Tuning a nanobody against a Borrelia acylphosphatase

A lysine near the end of a helix offers a binder two things at once: a positive charge to pair with and a hydrocarbon stem to lean against. Such a residue lies in the site considered here, on the acylphosphatase of Borrelia garinii subsp. bavariensis. All structures and binding effects below come from computer models of the complex, not from measurement.

Target: MYKQQYFISGKVQGVGFRFFTEQIANNMKLKGFVKNLNDGRVEIVAFFNTNEQMKKFEKLLKNGNKYSNIENIEKKTLDENYPFQFNNFKIYY

Starting nanobody: QVQLVESGGGLVQAGGSLRLSCAASGITVSSYIMAWYRQDPGKQRALVARIYWGGSTYYDDSVKGRFTISRDNAKNTVHLQMNSLKPEDTAVYYCNARDTLYDADYWGQGTQVTVSS

Predicted starting complex, target first:
């Protein structure tokens, strides 16, 4: 089980990026969320069963949608004490 | 082994054009943020143009409308089309490949561009 937190910088808010992320995650049956942050970044939390699934998601994420400009992706591994569980992947507000 | 090899530099008169190329091996250019930097003698490298993972671009104000960065995924190359060249564009130009997700940062050896008045 891979539990990852991503912080996405660039032109990523107001351009359909959260919807794009949700579509990828749902097609891959991932659990977690995507959320706009007040500092202009986008936060993504996603749980993966395999390293290959994680790398596929990351490759799709890097491509972005037509309107986004992804300048930086910061990745942090969440530990086993991360308190939240998910049964689907949703946009949080 | 990652290698970035720049080509296409040289001497050109003001108002002329050059096309720089960056051939990549050991990486796939579509998986990296690709950029061109330039360096004047005694100064730090300065960002000229960048192409992000999704294909959107950034240009320094001094080159907007004159320079175009592009990516050829099939040939695994990145280009900088440099039009309306000015003497102040004289510099060594470097290709850069960056993947912040994995802290990857690769540089070419540079190609000299000299614009005469």
């Amino acid at each position: 089980m891979y539990k990852q937190q991503y912080f996405i910088s660039g032109k990523v808010q107001g351009v359909g990026f959260r919807f794009f992320t949700e579509q990828i995650a749902n097609n891959m049956k991932l659990k977690g969320f995507v959320k706009n942050l007040n500092d202009g970044r986008v936060e993504i939390v996603a749980f993966f069963n395999t390293n290959e699934q994680m790398k596929k998601f990351e490759k799709l994420l890097k491509n972005g949608n037509k309107y986004s400009n992804i300048e930086n992706i910061e990745k942090k591994t969440l530990d086993e004490n991360y308190p939240f569980q998910f049964n689907n992947f949703k946009i949080y507000y | 082994q990652v290698q970035l090899v720049e080509s296409g530099g040289g001497l050109v008169q003001a108002g002329g054009s050059l096309r720089l190329s960056c051939a990549a091996s050991g990486i796939t250019v579509s998986s990296y943020i690709m950029a061109w930097y330039r360096q004047d003698p005694g100064k730090q490298r300065a960002l000229v143009a960048r192409i992000y993972w999704g294909g959107s671009t950034y240009y320094d104000d001094s080159v907007k409308g004159r320079f175009t960065i592009s990516r050829d995924n099939a040939k695994n190359t990145v280009h900088l089309q440099m039009n309306s060249l000015k003497p102040e564009d004289t510099a060594v130009y470097y290709c850069n490949a960056r993947d912040t997700l994995y802290d990857a940062d690769y540089w070419g050896q540079g190609t000299q561009v000299t614009v005469s008045s």

Residues are numbered sequentially along each chain, without an antibody numbering scheme. The lysine is target K62, and the site runs from its helix (including E58, K59 and N63) through a loop (N69, I70) into a strand (E71 to K75). The nanobody meets it mainly with CDR2 and CDR3. Every replacement is made in the nanobody, and each mutant is compared with the parent sequence, meaning the best design so far.

The first mutant is W53F, in CDR2, where the tryptophan rests against target K62, I70 and I73. Predicted binding is reduced. The model finds no reliable placement for the nanobody, so a smaller, wholly nonpolar ring may be a poor match for this mixed surface.

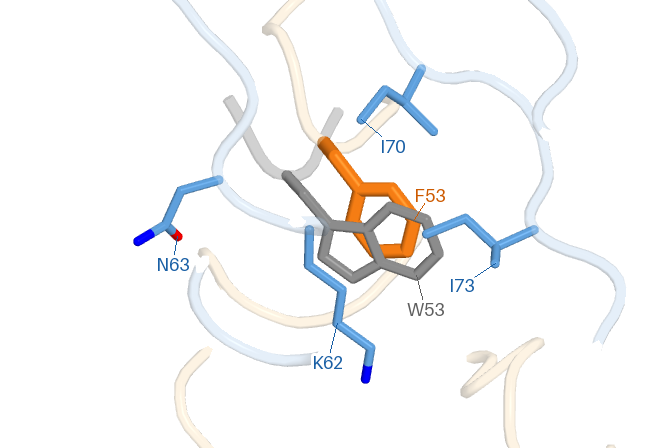
W53F beside target K62, N63, I70 and I73, with the old side chain gray, the new one orange and target residues blue. These views use one predicted model apiece and draw its polar contacts as dashes; the description keeps to bonds found in a majority of the models.

D99Q replaces the CDR3 aspartate that forms a salt bridge with target K62. It is predicted to weaken binding, and the docking becomes uncertain. A neutral amide cannot supply the countercharge, which probably contributes.

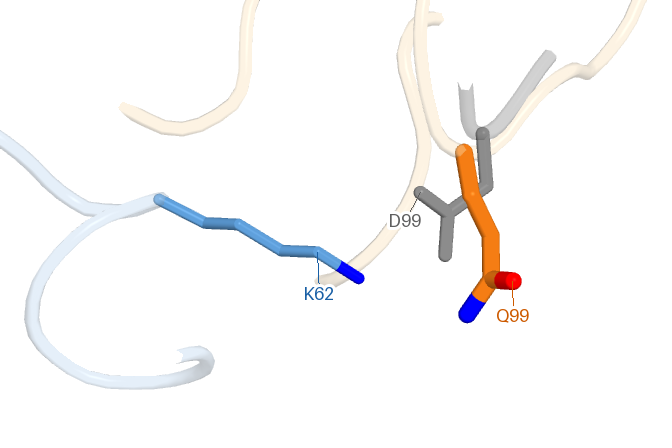
D99Q, overlaid on the parent's pose, with target K62.

L101E alters a CDR3 leucine that touches target Y6, E58, K62, I73 and K75. The replacement is computed to be unfavorable, leaving no well-defined complex. Despite the nearby lysines, a carboxylate presumably suffers from lying against I73 and close to the acidic E58.

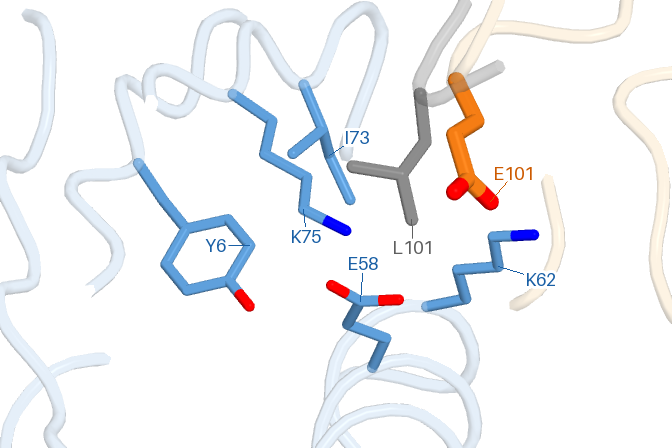
L101E, overlaid on the parent's pose, among target Y6, E58, K62, I73 and K75.

T100I/Y102T changes two CDR3 residues. T100 hydrogen-bonds to target N72 and the backbone of I73, and Y102 to target E58. Predicted binding is weaker, with no dependable pose. Isoleucine lacks a hydroxyl and threonine lacks tyrosine's reach, so either could be responsible.

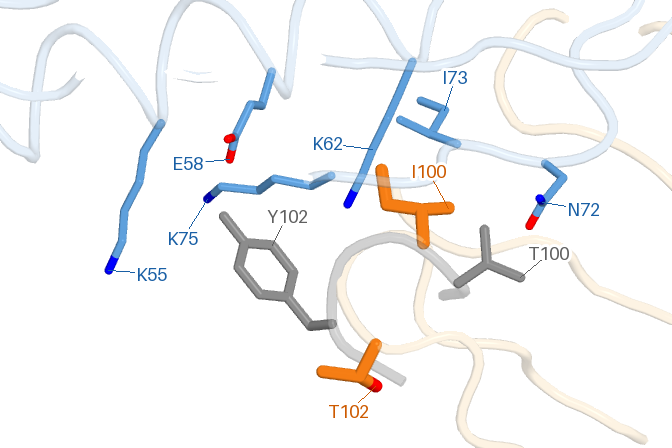
T100I/Y102T, overlaid on the parent's pose, near target E58, N72, I73 and K75.

L101R/Y102F puts a positive charge in place of the leucine lying between the target's helix and strand, and removes the hydroxyl that bonds to target E58. The pair is predicted to destabilize the complex, whose geometry is left unresolved. Repulsion from the target's lysines and the missing hydrogen bond are both plausible causes.

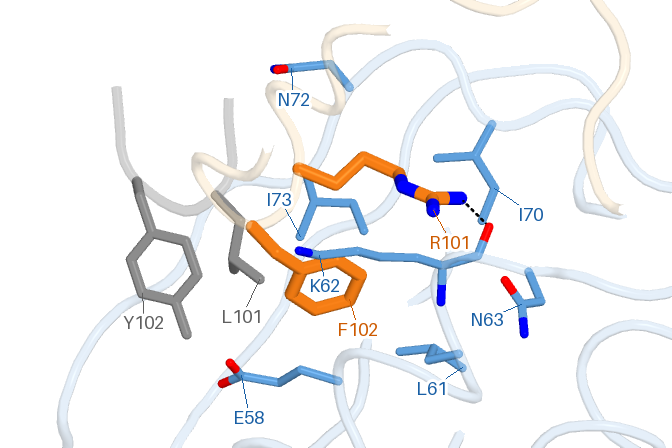
L101R/Y102F with target E58, K62, I70 and I73.

W53E/T100L exchanges the ring on target K62, I70 and I73 for an acid, and the threonine bonded to the target strand for leucine. Predicted binding is reduced, and no convincing arrangement emerges. Aromatic packing and a hydroxyl are removed together, so their costs cannot be separated.

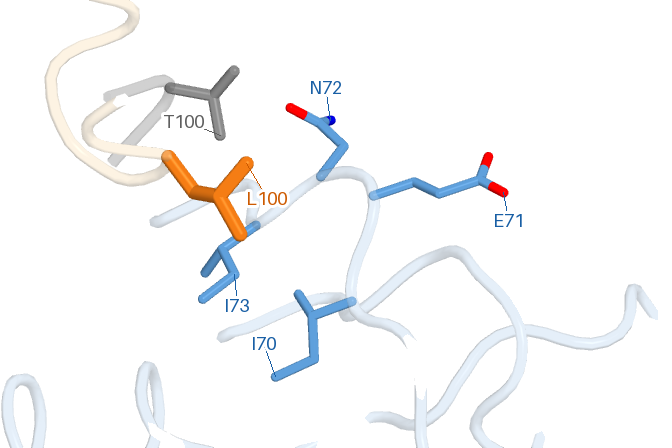
T100L beside target I70, E71, N72 and I73.

W53Y offers a different aromatic ring to target K62, I70 and I73. Predicted binding is improved, and this mutant becomes the parent sequence. Y53 lies against K62 and I70, while binder L101 loses contact with target Y6. These contacts do not explain the gain, although tyrosine, like tryptophan and unlike phenylalanine, has a polar group on its ring.

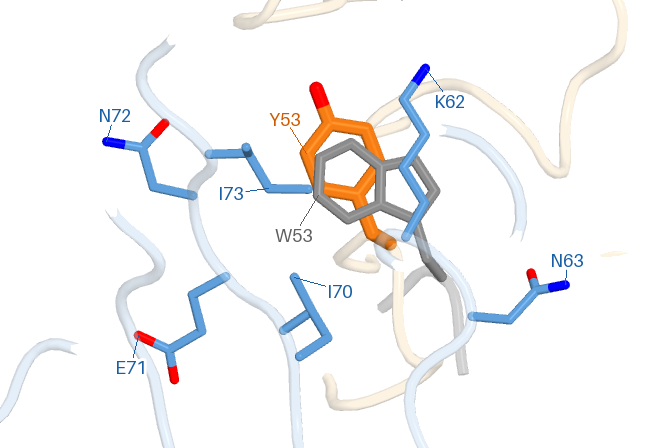
W53Y with target K62, N63, I70 and I73.

Y102A truncates a tyrosine that now hydrogen-bonds to both target E58 and K75. Predicted binding is much weaker, and the nanobody has no settled position. A methyl group can reach neither partner, which suggests that this link between helix and strand matters greatly.

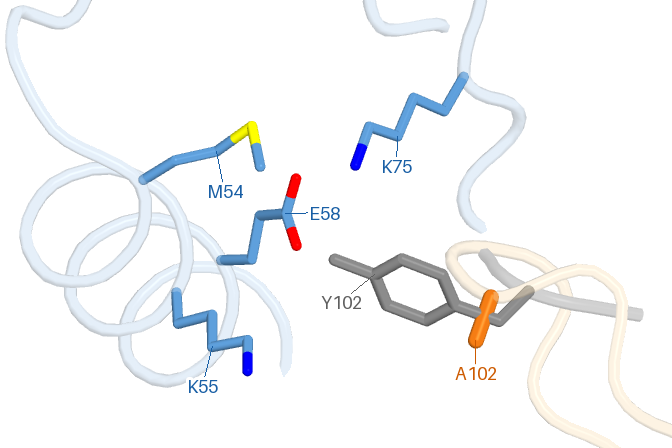
Y102A near target M54, K55, E58 and K75.

S31R/D99S alters two partners of target K62: S31 in CDR1, which bonds to it through the backbone, and D99, which forms the salt bridge. The combination is computed to be strongly unfavorable and yields no trustworthy pose. Adding a positive charge while removing a negative one probably suits this lysine-rich helix poorly.

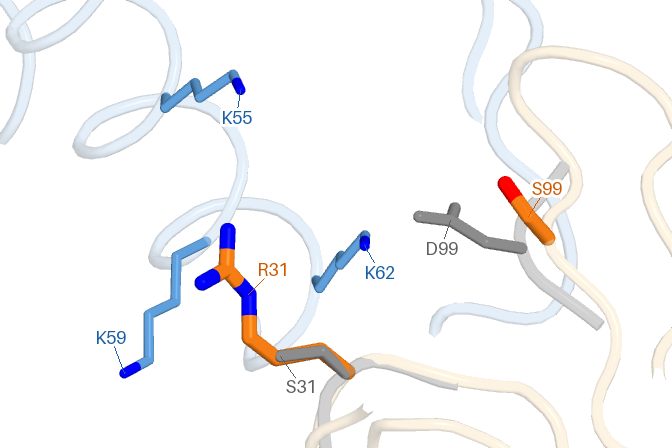
S31R/D99S, overlaid on the parent's pose, with target K55, K59 and K62.

L101V shortens the leucine, which at this stage contacts target E58, K62 and I73. It is predicted to strengthen binding and is carried forward. V101 packs against I73 and K75 and makes a backbone-to-backbone hydrogen bond with I73. Binder Y102 gains packing on target E58, while binder Y53 loses target I70. Valine stays hydrophobic and favors an extended backbone, which may help CDR3 pair with the strand.

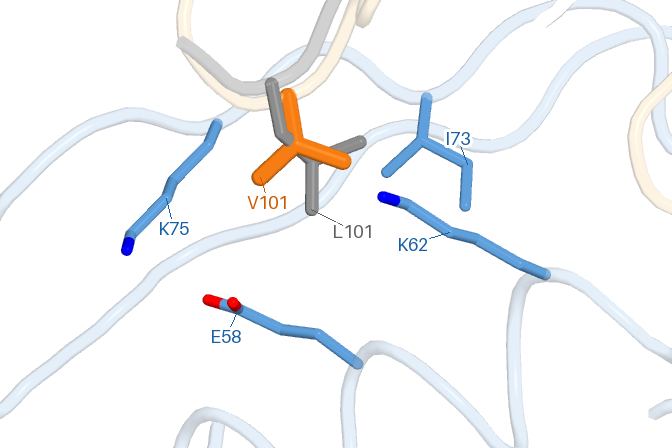
L101V among target E58, K62, I73 and K75.

S31Q/Y52F lengthens the serine whose backbone bonds to target K62 and removes the hydroxyl from a CDR2 ring resting on target E71. Predicted binding is stronger, and both replacements are kept. Q31 retains the backbone bond, lies along target K59 and K62, and hydrogen-bonds to N63, while F52 stays on E71. Binder Y53 and G54 gain backbone bonds to target I70, but those from S56 to target N69 and V101 to target I73 disappear. Glutamine's longer reach may help, though this mutant cannot apportion the credit.

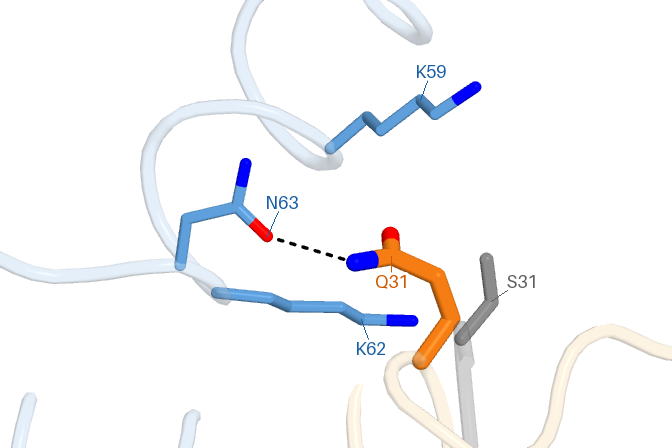
S31Q with target K59, K62 and N63.

I33L swaps one isomer for another at a CDR1 position that only grazes target E71. Predicted binding is essentially unchanged, so I33 stays. Leucine makes the same marginal contact, probably too small for its shape to matter.

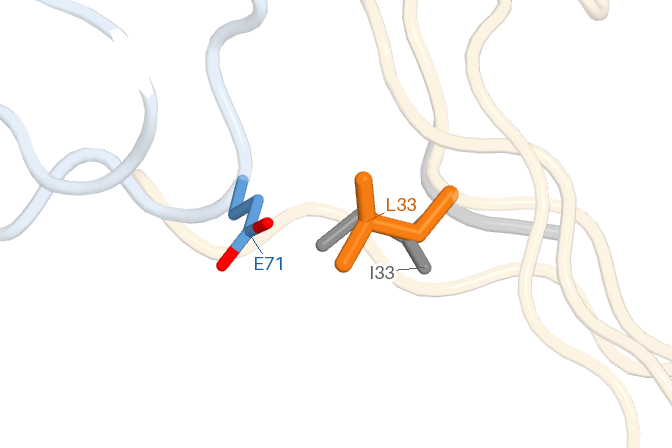
I33L near target E71.

Y53W/Y58N makes two replacements in CDR2. Binder Y53 covers target K62, I70 and I73 and shares a backbone bond with I70, whereas binder Y58 has no persistent target contact. Together they are predicted to stabilize the complex, giving a new parent sequence. W53 extends the packing to target N72, and N58 remains out of contact. The backbone bond between V101 and target I73 returns, while Q31 loses its packing on K62 and its bond to N63, and the backbone bonds to I70 go. Since tyrosine was favored earlier, the preferred ring may depend on its neighbors, or N58 may act indirectly.

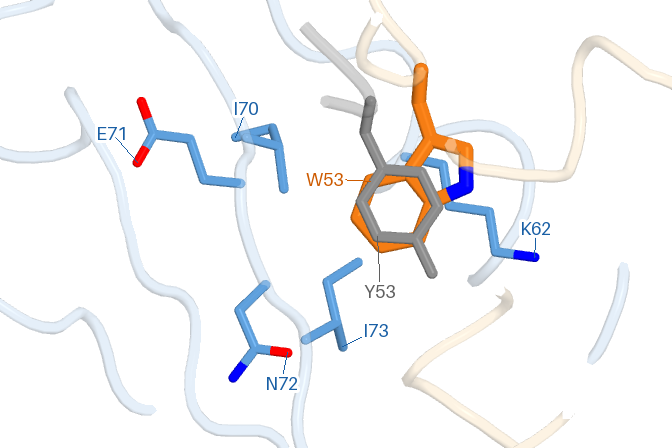
Y53W with target K62, I70, N72 and I73.

F52N substitutes a small amide for the ring on target E71. The replacement is computed to be unfavorable. N52 hydrogen-bonds to target N69, but this apparently does not repay the lost packing.

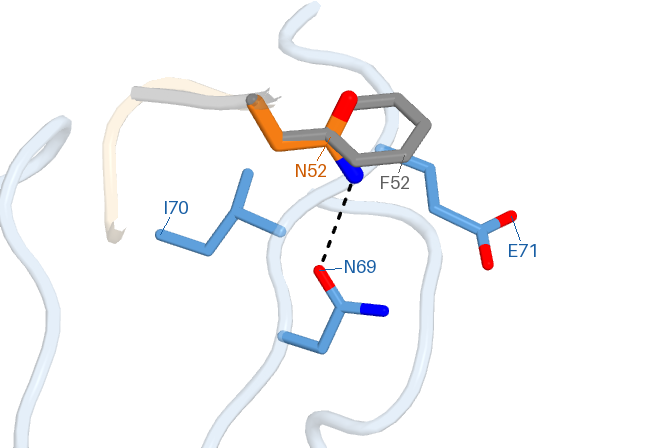
F52N beside target N69, I70 and E71.

W53I puts an aliphatic side chain where the indole spans target K62, I70, N72 and I73. Predicted binding is sharply reduced, with no credible docking. Hydrophobicity alone seems insufficient on a surface this broad.

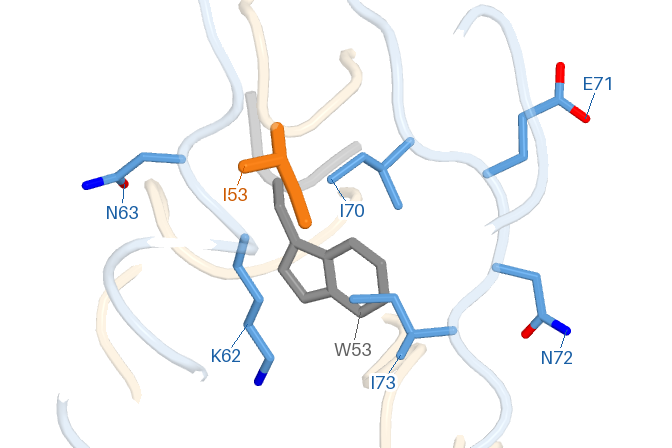
W53I with target K62, I70, N72 and I73.

D99E adds one methylene to the acid paired with target K62. This is predicted to weaken binding greatly, and the pose becomes indeterminate. The charge is preserved, so the position appears to need aspartate's particular length, whether for the salt bridge or for the shape of CDR3.

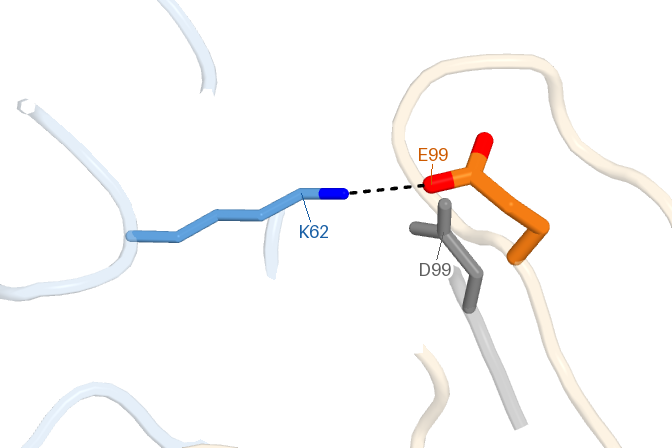
D99E with target K62.

F52Y restores the hydroxyl to the ring lying on target E71. Predicted binding is weaker. Y52 still packs there, so the contacts offer no clear explanation, but the result supports phenylalanine as a useful part of the earlier S31Q/Y52F pair.

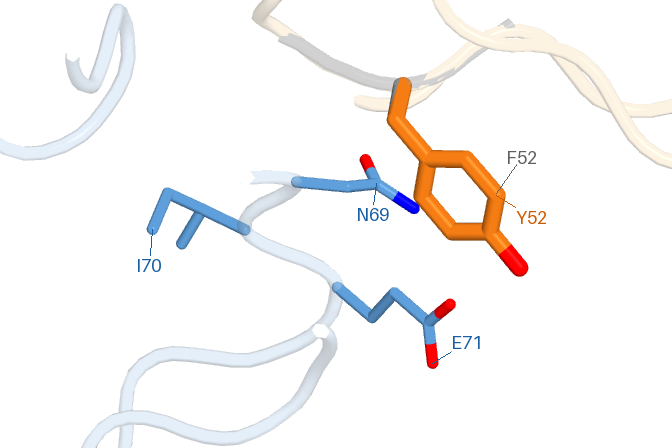
F52Y beside target N69, I70 and E71.

F52Y/Y102P combines that replacement over target E71 with proline in place of the tyrosine that both bonds to and packs against target E58 and K75. It is predicted to destabilize the complex severely, and no reliable structure results. The loss exceeds that of F52Y alone, implicating proline, which cannot make those hydrogen bonds and also constrains the loop.

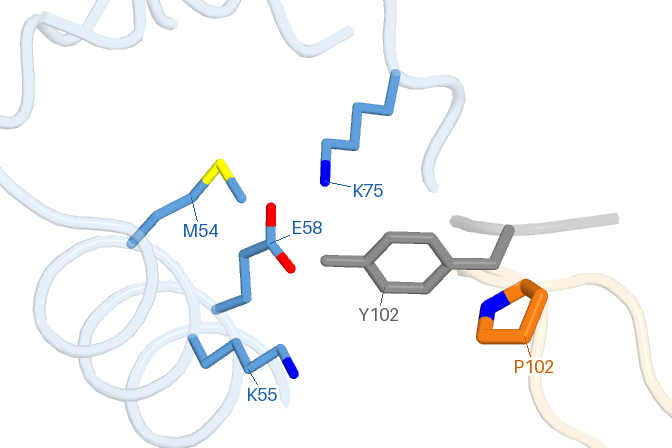
Y102P near target M54, K55, E58 and K75.

D103K reverses the charge of a CDR3 residue that has no lasting contact with the target. Predicted binding is improved, and the replacement is retained. K103 makes no lasting contact either, so any explanation, such as an effect on loop conformation or longer-range electrostatics, is conjecture.

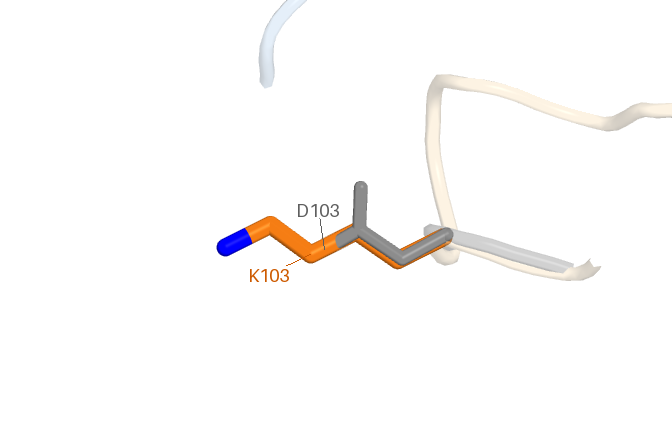
D103K, with no target residue close enough to be drawn.

This last mutant is the best overall. It differs from the start by S31Q/Y52F/Y58N/L101V/D103K, with tryptophan back at position 53. Its interface is modelled with confidence, and its predicted binding is far stronger than that of the starting nanobody.

Final nanobody: QVQLVESGGGLVQAGGSLRLSCAASGITVSQYIMAWYRQDPGKQRALVARIFWGGSTNYDDSVKGRFTISRDNAKNTVHLQMNSLKPEDTAVYYCNARDTVYKADYWGQGTQVTVSS

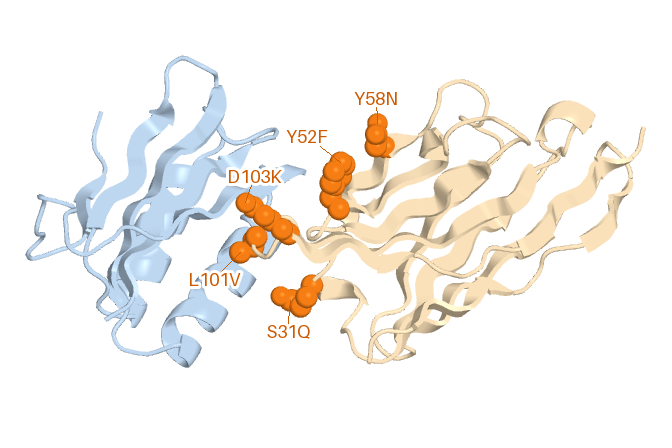
The final complex, with the target pale blue, the nanobody pale orange and side chains that differ from the start as orange spheres.

The predictions favor a binder that surrounds target K62 and lines up with the neighboring strand. Binder position 99 calls for aspartate to pair with that lysine, and position 53 for a large ring with a polar group, tryptophan or tyrosine, over K62, I70 and I73. A compact hydrophobic valine at 101 suits target I73 and K75, and tyrosine at 102 bridges target E58 and K75. T100 bonds to target N72 and the I73 backbone, though it was only ever replaced alongside other residues. At the edges, the models favor phenylalanine at 52 over target E71 and accommodate glutamine at 31 against target K59, while lysine at 103 is favored without direct contact.

The same predictions argue against neutralizing or lengthening D99, placing a charge at 101, stripping the tyrosine from 102, or using phenylalanine or an aliphatic residue at 53. Even a conservative replacement can be costly at these central positions, where the target appears to select for reach and shape as well as chemical class.